# Nanobody design review: the Brevibacillus DUF1292 domain-containing protein

Target sequence: MKFYELHDPYYALIKAPDKNEAIKVYTEHVADDDGTLHEEIREVDRDYALVSFSKGSTEDNEKVPIKEILDDFTKDGSAVLLISRELL

Starting nanobody, numbered sequentially like the target: QVQLQESGGGLVQPGGSLRLSCAASGSIASINKLGWYRQPPGKQREWVATILSVGRTYYADSVKGRFAISRDNAKNTVYLQMNDLKPEDTAVYYCNARKKDRDSWGQGTQVTVSS

Backbone model:
């Protein structure tokens, strides 16, 4: 499983097997493709994604157990890990 | 289309706790955004908390550290644990599920925090 980050038009961190699936996940759950997603999407390494997810997960709840964060991060399948608060 | 029904509301003193439940009529496992909203008396409905399918949670600033959202996909149920309740938390609480382009809403459960 690979990890992808987008900053525009809305921030998201995505877990997916490849770039095409990551774009599909983004357009399904985050925002429509404005024609720039292919250029804006960046593959990030697992360590970066895990640290980003961990920081995001504690942003609203400082007491989230580390085990819970790891369990959520490692769940099977493609997923949106973080999403812009503008879209909540 | 998933049908949602909230329960667990009631009258509680300031500083008290309540746990809200939201039972779904079908599987919630594939639903990415599950959340709670509330409508205080005479005000617009406002966002409270969201849980993503991955388990990532988000909270409104006014409830951070006091409320906890969770989901149990096996029971098709979403929960909202509310601790250290304040009079300002008085509202009708609504459960929400987004599946594709459709929102599903429950009928709401009343929470009243009063001395």

All structures and binding outcomes here are computed predictions, not measurements.

## CDR2 and neighboring CDR1 positions

Modeling suggests that, with Tyr59Pro in CDR2, the binder loses affinity relative to the starting design, our first baseline. Tyr59 rests against target Asp60, and its backbone hydrogen-bonds to target Asp60 and Arg85. The variant has no reliable docked structure. Proline lacks an amide hydrogen and restricts the backbone, so it probably cannot sustain that bonding.

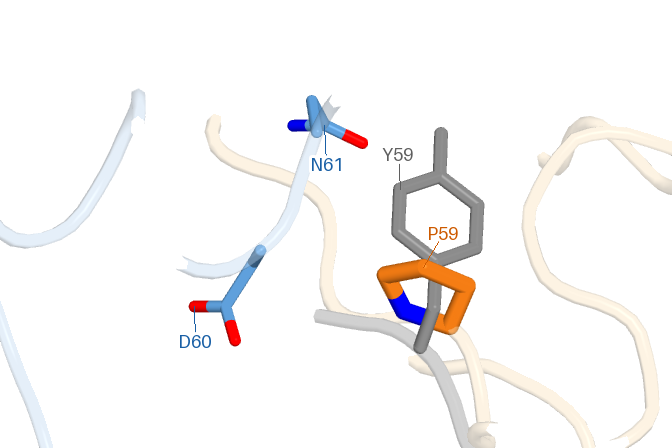
Tyr59Pro beside target Asp60 and Asn61, with the old side chain in gray, the new one in orange and target residues in blue. Dashes in these pictures mark polar contacts in a single prediction; the description keeps to bonds found in a majority of the models.

Our model estimates that Asn32Thr + Arg56Asn + Tyr58Ile sharply diminishes binding. In CDR1, Asn32 touches target His29. In CDR2, Arg56 lies along target Gly56 and Ser57 and forms a salt bridge with target Glu59, while Tyr58 hydrogen-bonds to the target's Ile83 backbone and contacts its Ile83 and Leu88. No dependable complex emerges. Removing both the charge and the aromatic ring is a plausible cause, though the effects cannot be separated.

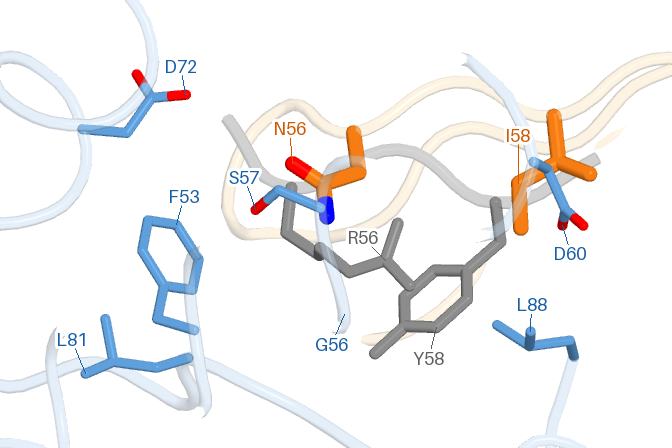
Arg56Asn and Tyr58Ile with target Phe53, Gly56, Ser57, Asp60, Leu81 and Leu88.

Swapping in Leu52Phe is predicted to leave the nanobody a much weaker binder. Leu52, in CDR2, sits against Ile83 on a hydrophobic target strand, and with phenylalanine the binder's placement becomes uncertain. Both side chains are nonpolar, so the likely problem is shape: a rigid ring may not fit where leucine does.

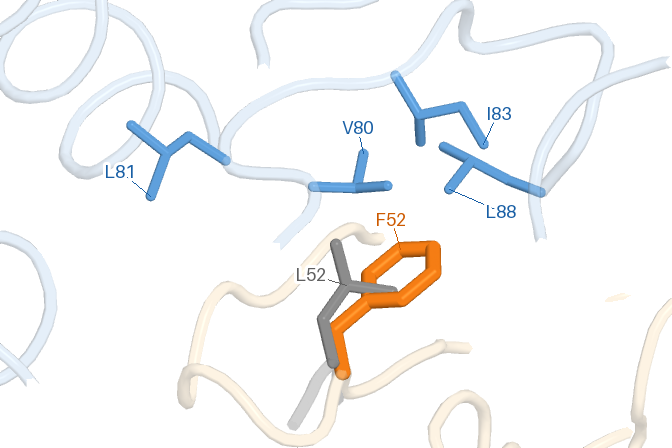
Leu52Phe near target Val80, Leu81, Ile83 and Leu88.

With Lys33Arg + Tyr58Val, modeling suggests a loss of affinity. Lys33, in CDR1, donates a hydrogen bond to the backbone of target Leu87, and Tyr58 bonds to the backbone of target Ile83. The variant does not dock convincingly. Arginine keeps the positive charge, whereas valine has neither tyrosine's reach nor its hydroxyl, making Tyr58Val the likelier culprit.

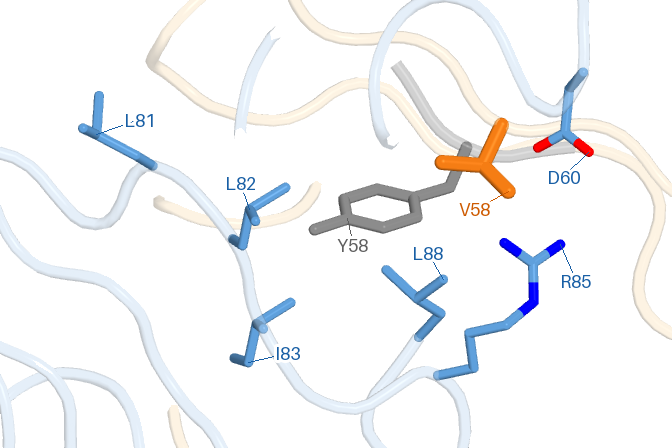
Tyr58Val among target Asp60, Leu81, Leu82, Ile83, Arg85 and Leu88.

Our model estimates that Arg56Tyr + Tyr59Leu greatly reduces binding, and it cannot place the variant reliably. Leucine could in principle keep the backbone bonds from binder position 59 to target Asp60 and Arg85. Tyrosine cannot replace Arg56's salt bridge to target Glu59, which may matter more. The starting design remains the baseline.

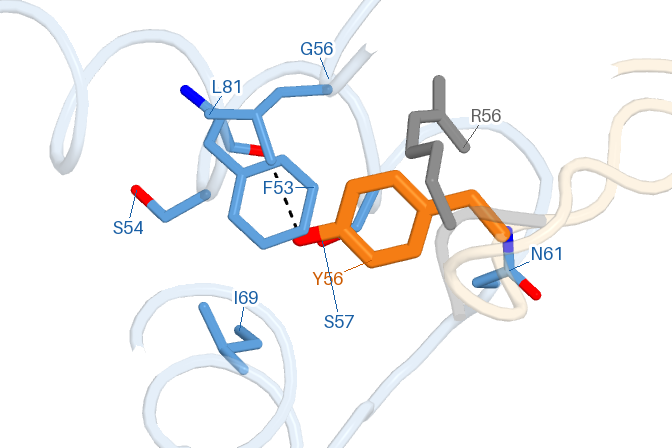
Arg56Tyr with target Phe53, Ser54, Gly56, Ser57, Asn61, Ile69 and Leu81.

## CDR2 and the target's acidic residues

Swapping in Thr57Arg + Lys99Arg is expected to make a stronger binder. In CDR2, Thr57 only grazes target Asp60, while the longer, positive Arg57 reaches target Glu68 to form a salt bridge. Position 99, in CDR3, makes no steady contact before or after. The gain comes despite lost salt bridges from binder Arg56 to target Glu59 and from framework Lys64 to target Asp60. Arg57 is the more apparent explanation, though it is not tested alone. This variant becomes the baseline.

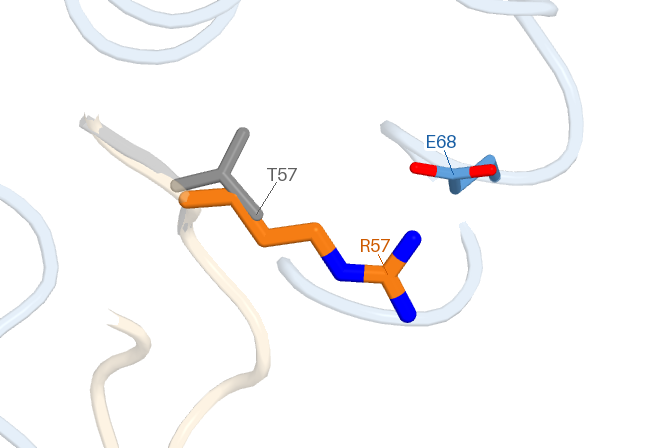
Thr57Arg and target Glu68.

Modeling suggests that, with Leu52Phe + Gly55Arg + Tyr59Asp, the binder loses much of its affinity. Leu52 now contacts target Val80 and Ile83, Gly55 skims target Asp72 and Lys75, and Tyr59 lies against target Asp60. No trustworthy arrangement is found. Leu52Phe is already unfavorable alone; arginine may add crowding, and aspartate could repel target Asp60.

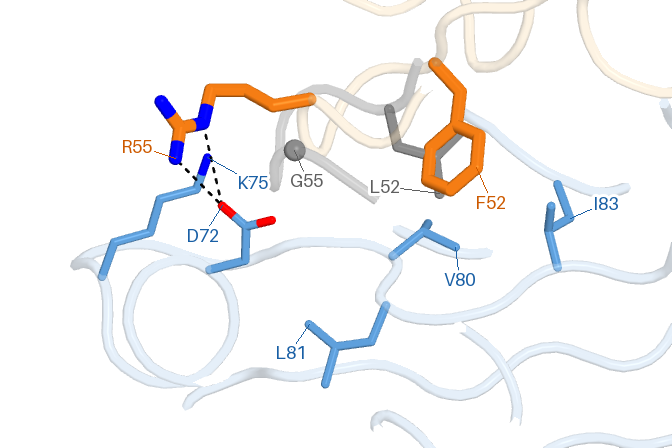
Leu52Phe and Gly55Arg near target Asp72, Lys75, Val80, Leu81 and Ile83.

Our model estimates that Leu52Val + Arg56Gln + Arg57Leu severely weakens binding. Baseline Arg56 lies against target Phe53, Gly56, Ser57 and Leu82 and now pairs with target Asp60, while Arg57 pairs with target Glu68. The variant's binding mode is unresolved, but neither replacement can form a salt bridge, and valine offers less reach toward target Val80 and Ile83.

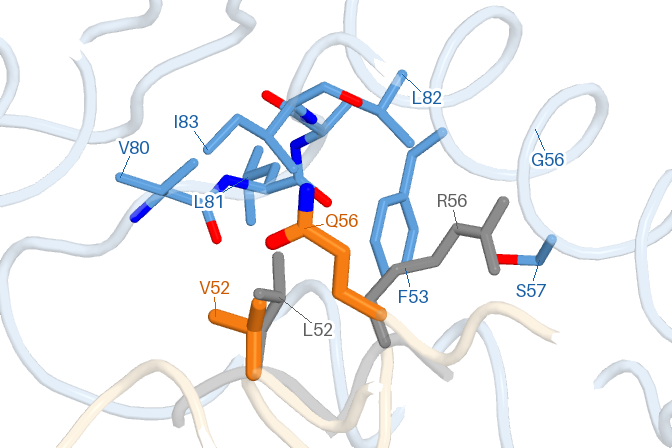
Arg56Gln and Leu52Val, overlaid on the baseline's pose, with target Phe53, Gly56, Ser57 and Val80 through Ile83.

## Where CDR1 and CDR2 meet the target

Swapping in Asn32Pro + Lys33Phe + Tyr59Ile is predicted to give a stronger binder. Pro32 keeps the contact with target His29. Phe33 gives up lysine's hydrogen bond to the target's Leu87 backbone, but keeps the contact with target Ile83 and adds target His29, surfaces well suited to an aromatic ring. Binder Arg98, in CDR3, takes over bonding to that backbone. Ile59 preserves the backbone bonds to target Asp60 and Arg85 and still touches the former. Credit cannot be divided from this variant alone, and all three mutations enter the baseline.

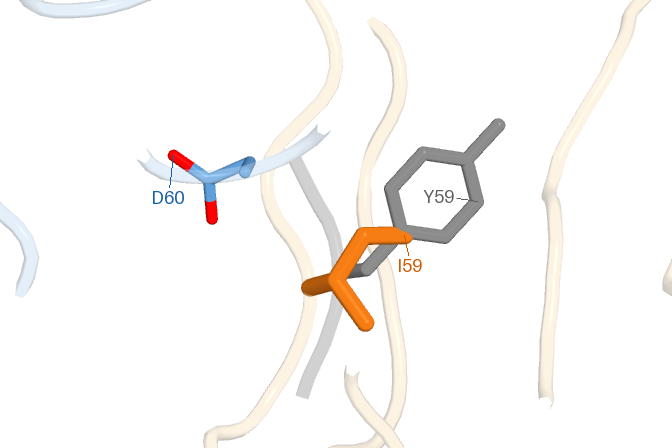
Tyr59Ile beside target Asp60.

With Arg56Lys + Arg57Asp, modeling suggests that affinity falls. Lys56 retains arginine's close contacts and its hydrogen bond to the target's Gly56 backbone, but loses the salt bridge to target Asp60. Asp57 loses the bridge to target Glu68. Binder Lys64 regains its pairing with target Asp60 but releases the target's Glu59 backbone, and binder Asp61 ends up near target Asp60, a like charge. This acidic patch appears to prefer a more positive partner.

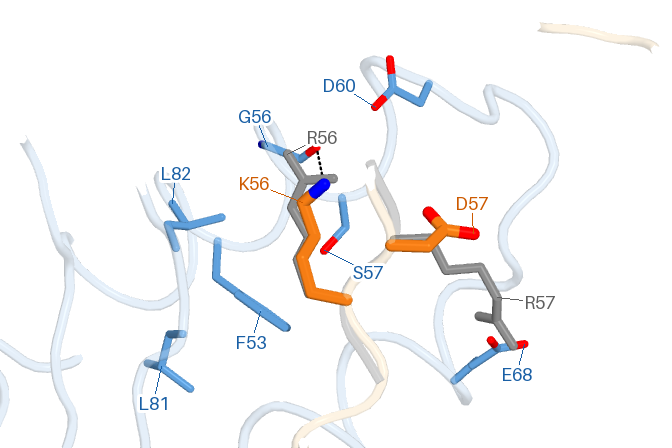
Arg56Lys and Arg57Asp with target Phe53, Gly56, Ser57, Asp60, Glu68, Leu81 and Leu82.

Our model estimates that Thr50Arg + Tyr58Ile greatly diminishes binding. Both original CDR2 residues contact target Leu88, and Tyr58 also lies against target Ile83 and Arg85 while bonding to the former's backbone. The variant cannot be positioned with confidence. A long, charged arginine probably suits this hydrophobic spot poorly, and isoleucine cannot make tyrosine's side-chain hydrogen bond.

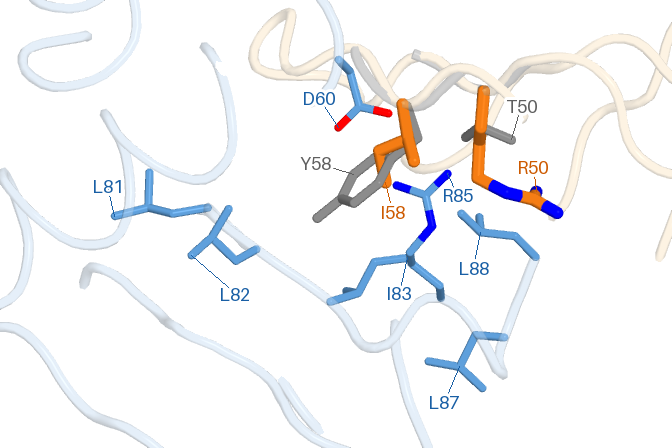
Tyr58Ile and Thr50Arg, overlaid on the baseline's pose, near target Asp60, Ile83, Arg85, Leu87 and Leu88.

Swapping in Phe33Ile + Val54Thr is expected to leave a weaker binder. Ile33 only brushes target His29 and Ile83, where the ring sits snugly. In CDR2, Thr54 keeps valine's contact with target Leu81 but trades a backbone bond to target Lys75 for a bond to the target's Val80 backbone. Binder Arg56 gains a bridge to target Glu59 and leaves target Phe53, while Lys100 in CDR3 loses its hold on target Thr27 and Ala31. Looser packing seems to outweigh the new polar contacts.

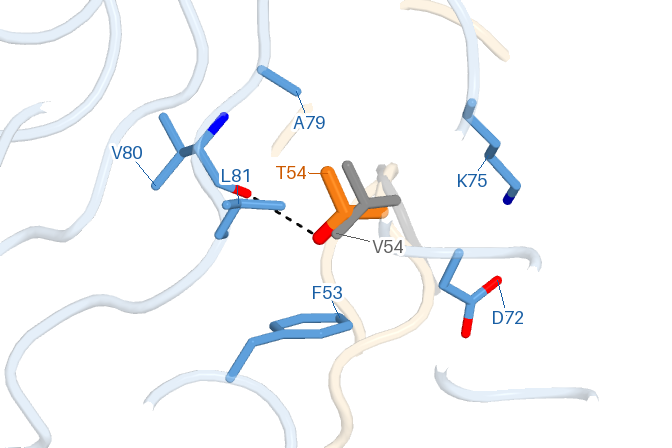
Val54Thr with target Phe53, Asp72, Lys75, Ala79, Val80 and Leu81.

## Side chains in CDR2 and CDR3

Modeling suggests that, with Arg57Lys, the binder gains affinity. Lysine keeps the salt bridge to target Glu68, so the local contacts do not explain the difference. Elsewhere, binder Lys64 is no longer close to the like charge of target Arg85, which may help. Lys57 joins the baseline.

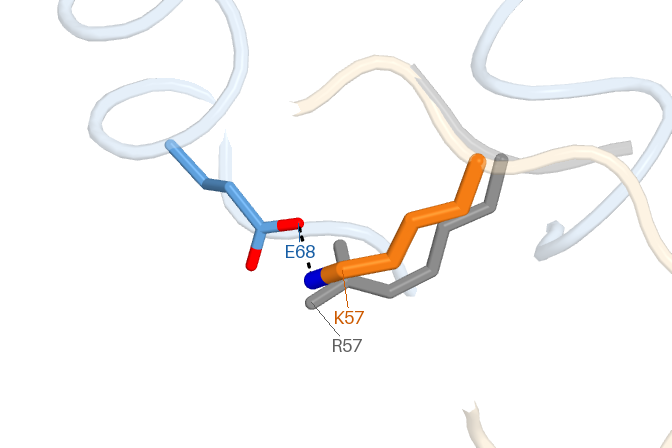
Arg57Lys and target Glu68.

Our model estimates that Arg98Lys leaves binding essentially unchanged. Arginine hydrogen-bonds to the backbone of target Leu87, which the shorter lysine scarcely reaches, while binder Phe33 picks up a contact with target His29 that the current baseline lacks. Either the bond contributes little or the changes offset each other. The baseline keeps Arg98.

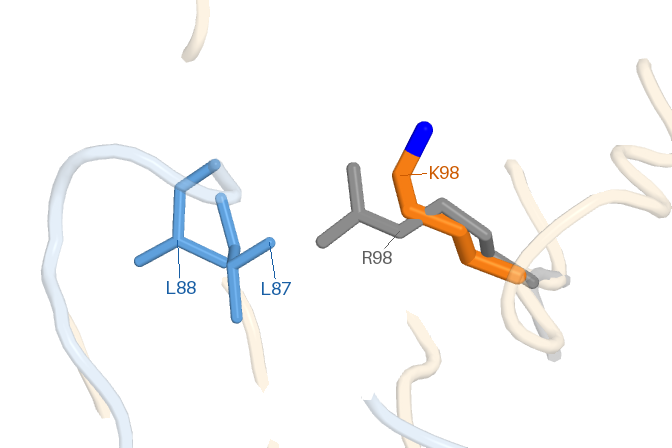
Arg98Lys near target Leu87 and Leu88.

Swapping in Phe33Leu + Leu52Gln + Arg56Ser is predicted to leave a far weaker binder. Leu33 still contacts target Ile83. Gln52 exchanges leucine's nonpolar contact with target Val80 for a bond to its backbone and a contact with target Ile83. Ser56 bonds to the target's Leu81 backbone but abandons target Phe53, Gly56, Ser57, Leu82 and Asp60. Also lost are the links from binder Lys57 to target Glu68, binder Tyr58 to target Arg85 and binder Arg99 to target His29. New hydrogen bonds apparently cannot repay so much lost packing and charge pairing.

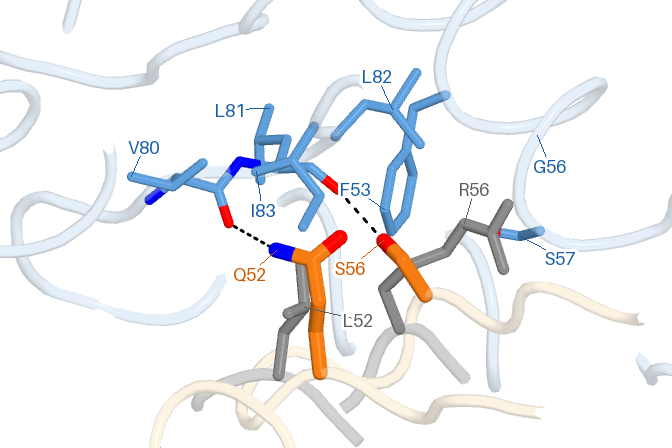
Arg56Ser and Leu52Gln with target Phe53, Gly56, Ser57 and Val80 through Ile83.

With Ile59Tyr, which restores the starting residue, modeling suggests a loss of affinity. Both residues make the backbone bonds to target Asp60 and Arg85, and tyrosine adds a contact with target Asp60 that isoleucine now lacks. However, binder Lys64 again approaches target Arg85, and that repulsion may be the cost. This comparison isolates isoleucine as the preferred residue of the pair, and it stays.

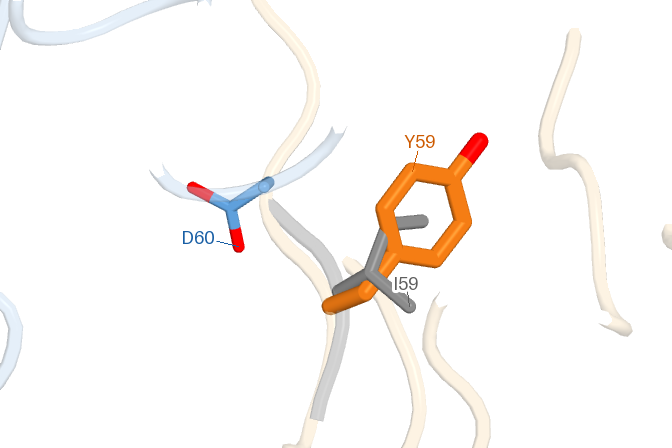
Ile59Tyr beside target Asp60.

Our model estimates that Asp103His, in CDR3, boosts binding. Neither residue makes steady contact with the target, so the contacts offer no explanation. Removing a negative charge may suit this acidic target, or the loop's shape may shift. The mutation is carried forward.

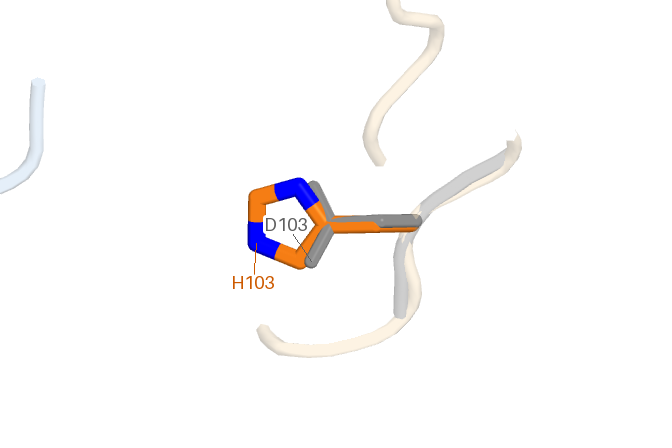
Asp103His, with no target residue close enough to be drawn.

## What the target asks of a binder

The best design overall carries Asn32Pro + Lys33Phe + Thr57Lys + Tyr59Ile + Lys99Arg + Asp103His. It is predicted to bind far better than the starting nanobody, through a confidently modeled interface.

Its sequence: QVQLQESGGGLVQPGGSLRLSCAASGSIASIPFLGWYRQPPGKQREWVATILSVGRKYIADSVKGRFAISRDNAKNTVYLQMNDLKPEDTAVYYCNARRKDRHSWGQGTQVTVSS

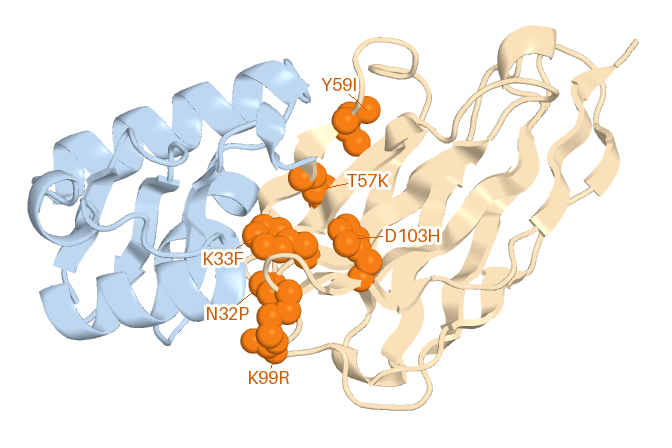
The whole final complex, with the target in pale blue, the binder in pale orange and side chains that differ from the start as orange spheres.

The predictions favor a CDR2 that fits closely against the target's Val80 to Ile83 strand and its Leu88. Binder Leu52 and Val54 supply moderately sized nonpolar side chains, Thr50 and framework Trp47 meet target Leu88, and Tyr58 provides both a ring and a hydrogen bond. Phenylalanine at binder position 52 is disfavored even alone. Every variant replacing Tyr58 also fares worse, though always alongside other mutations.

Facing target Asp60 and Glu68, the predictions favor positive charge. Binder Arg56 combines a salt bridge with broad packing, and no variant replacing it matches its baseline, although none changes it alone. At binder position 57, lysine is preferred to arginine. At position 59, isoleucine is preferred to tyrosine, and the backbone should stay free to bond to target Asp60 and Arg85.

Around target His29 and Ile83, the favored design uses Pro32 and an aromatic Phe33, with less direct evidence for each. In CDR3, Arg99 bonds to target His29 and Lys100 forms a salt bridge with target Asp32. Position 98 accepts arginine or lysine, and position 103 does better with histidine than aspartate.

The predictions argue against proline at binder position 59 and, more tentatively, against acidic or neutral replacements for CDR2's positive residues, bulky charges at positions 50 and 55, and bringing binder Lys64 close to target Arg85.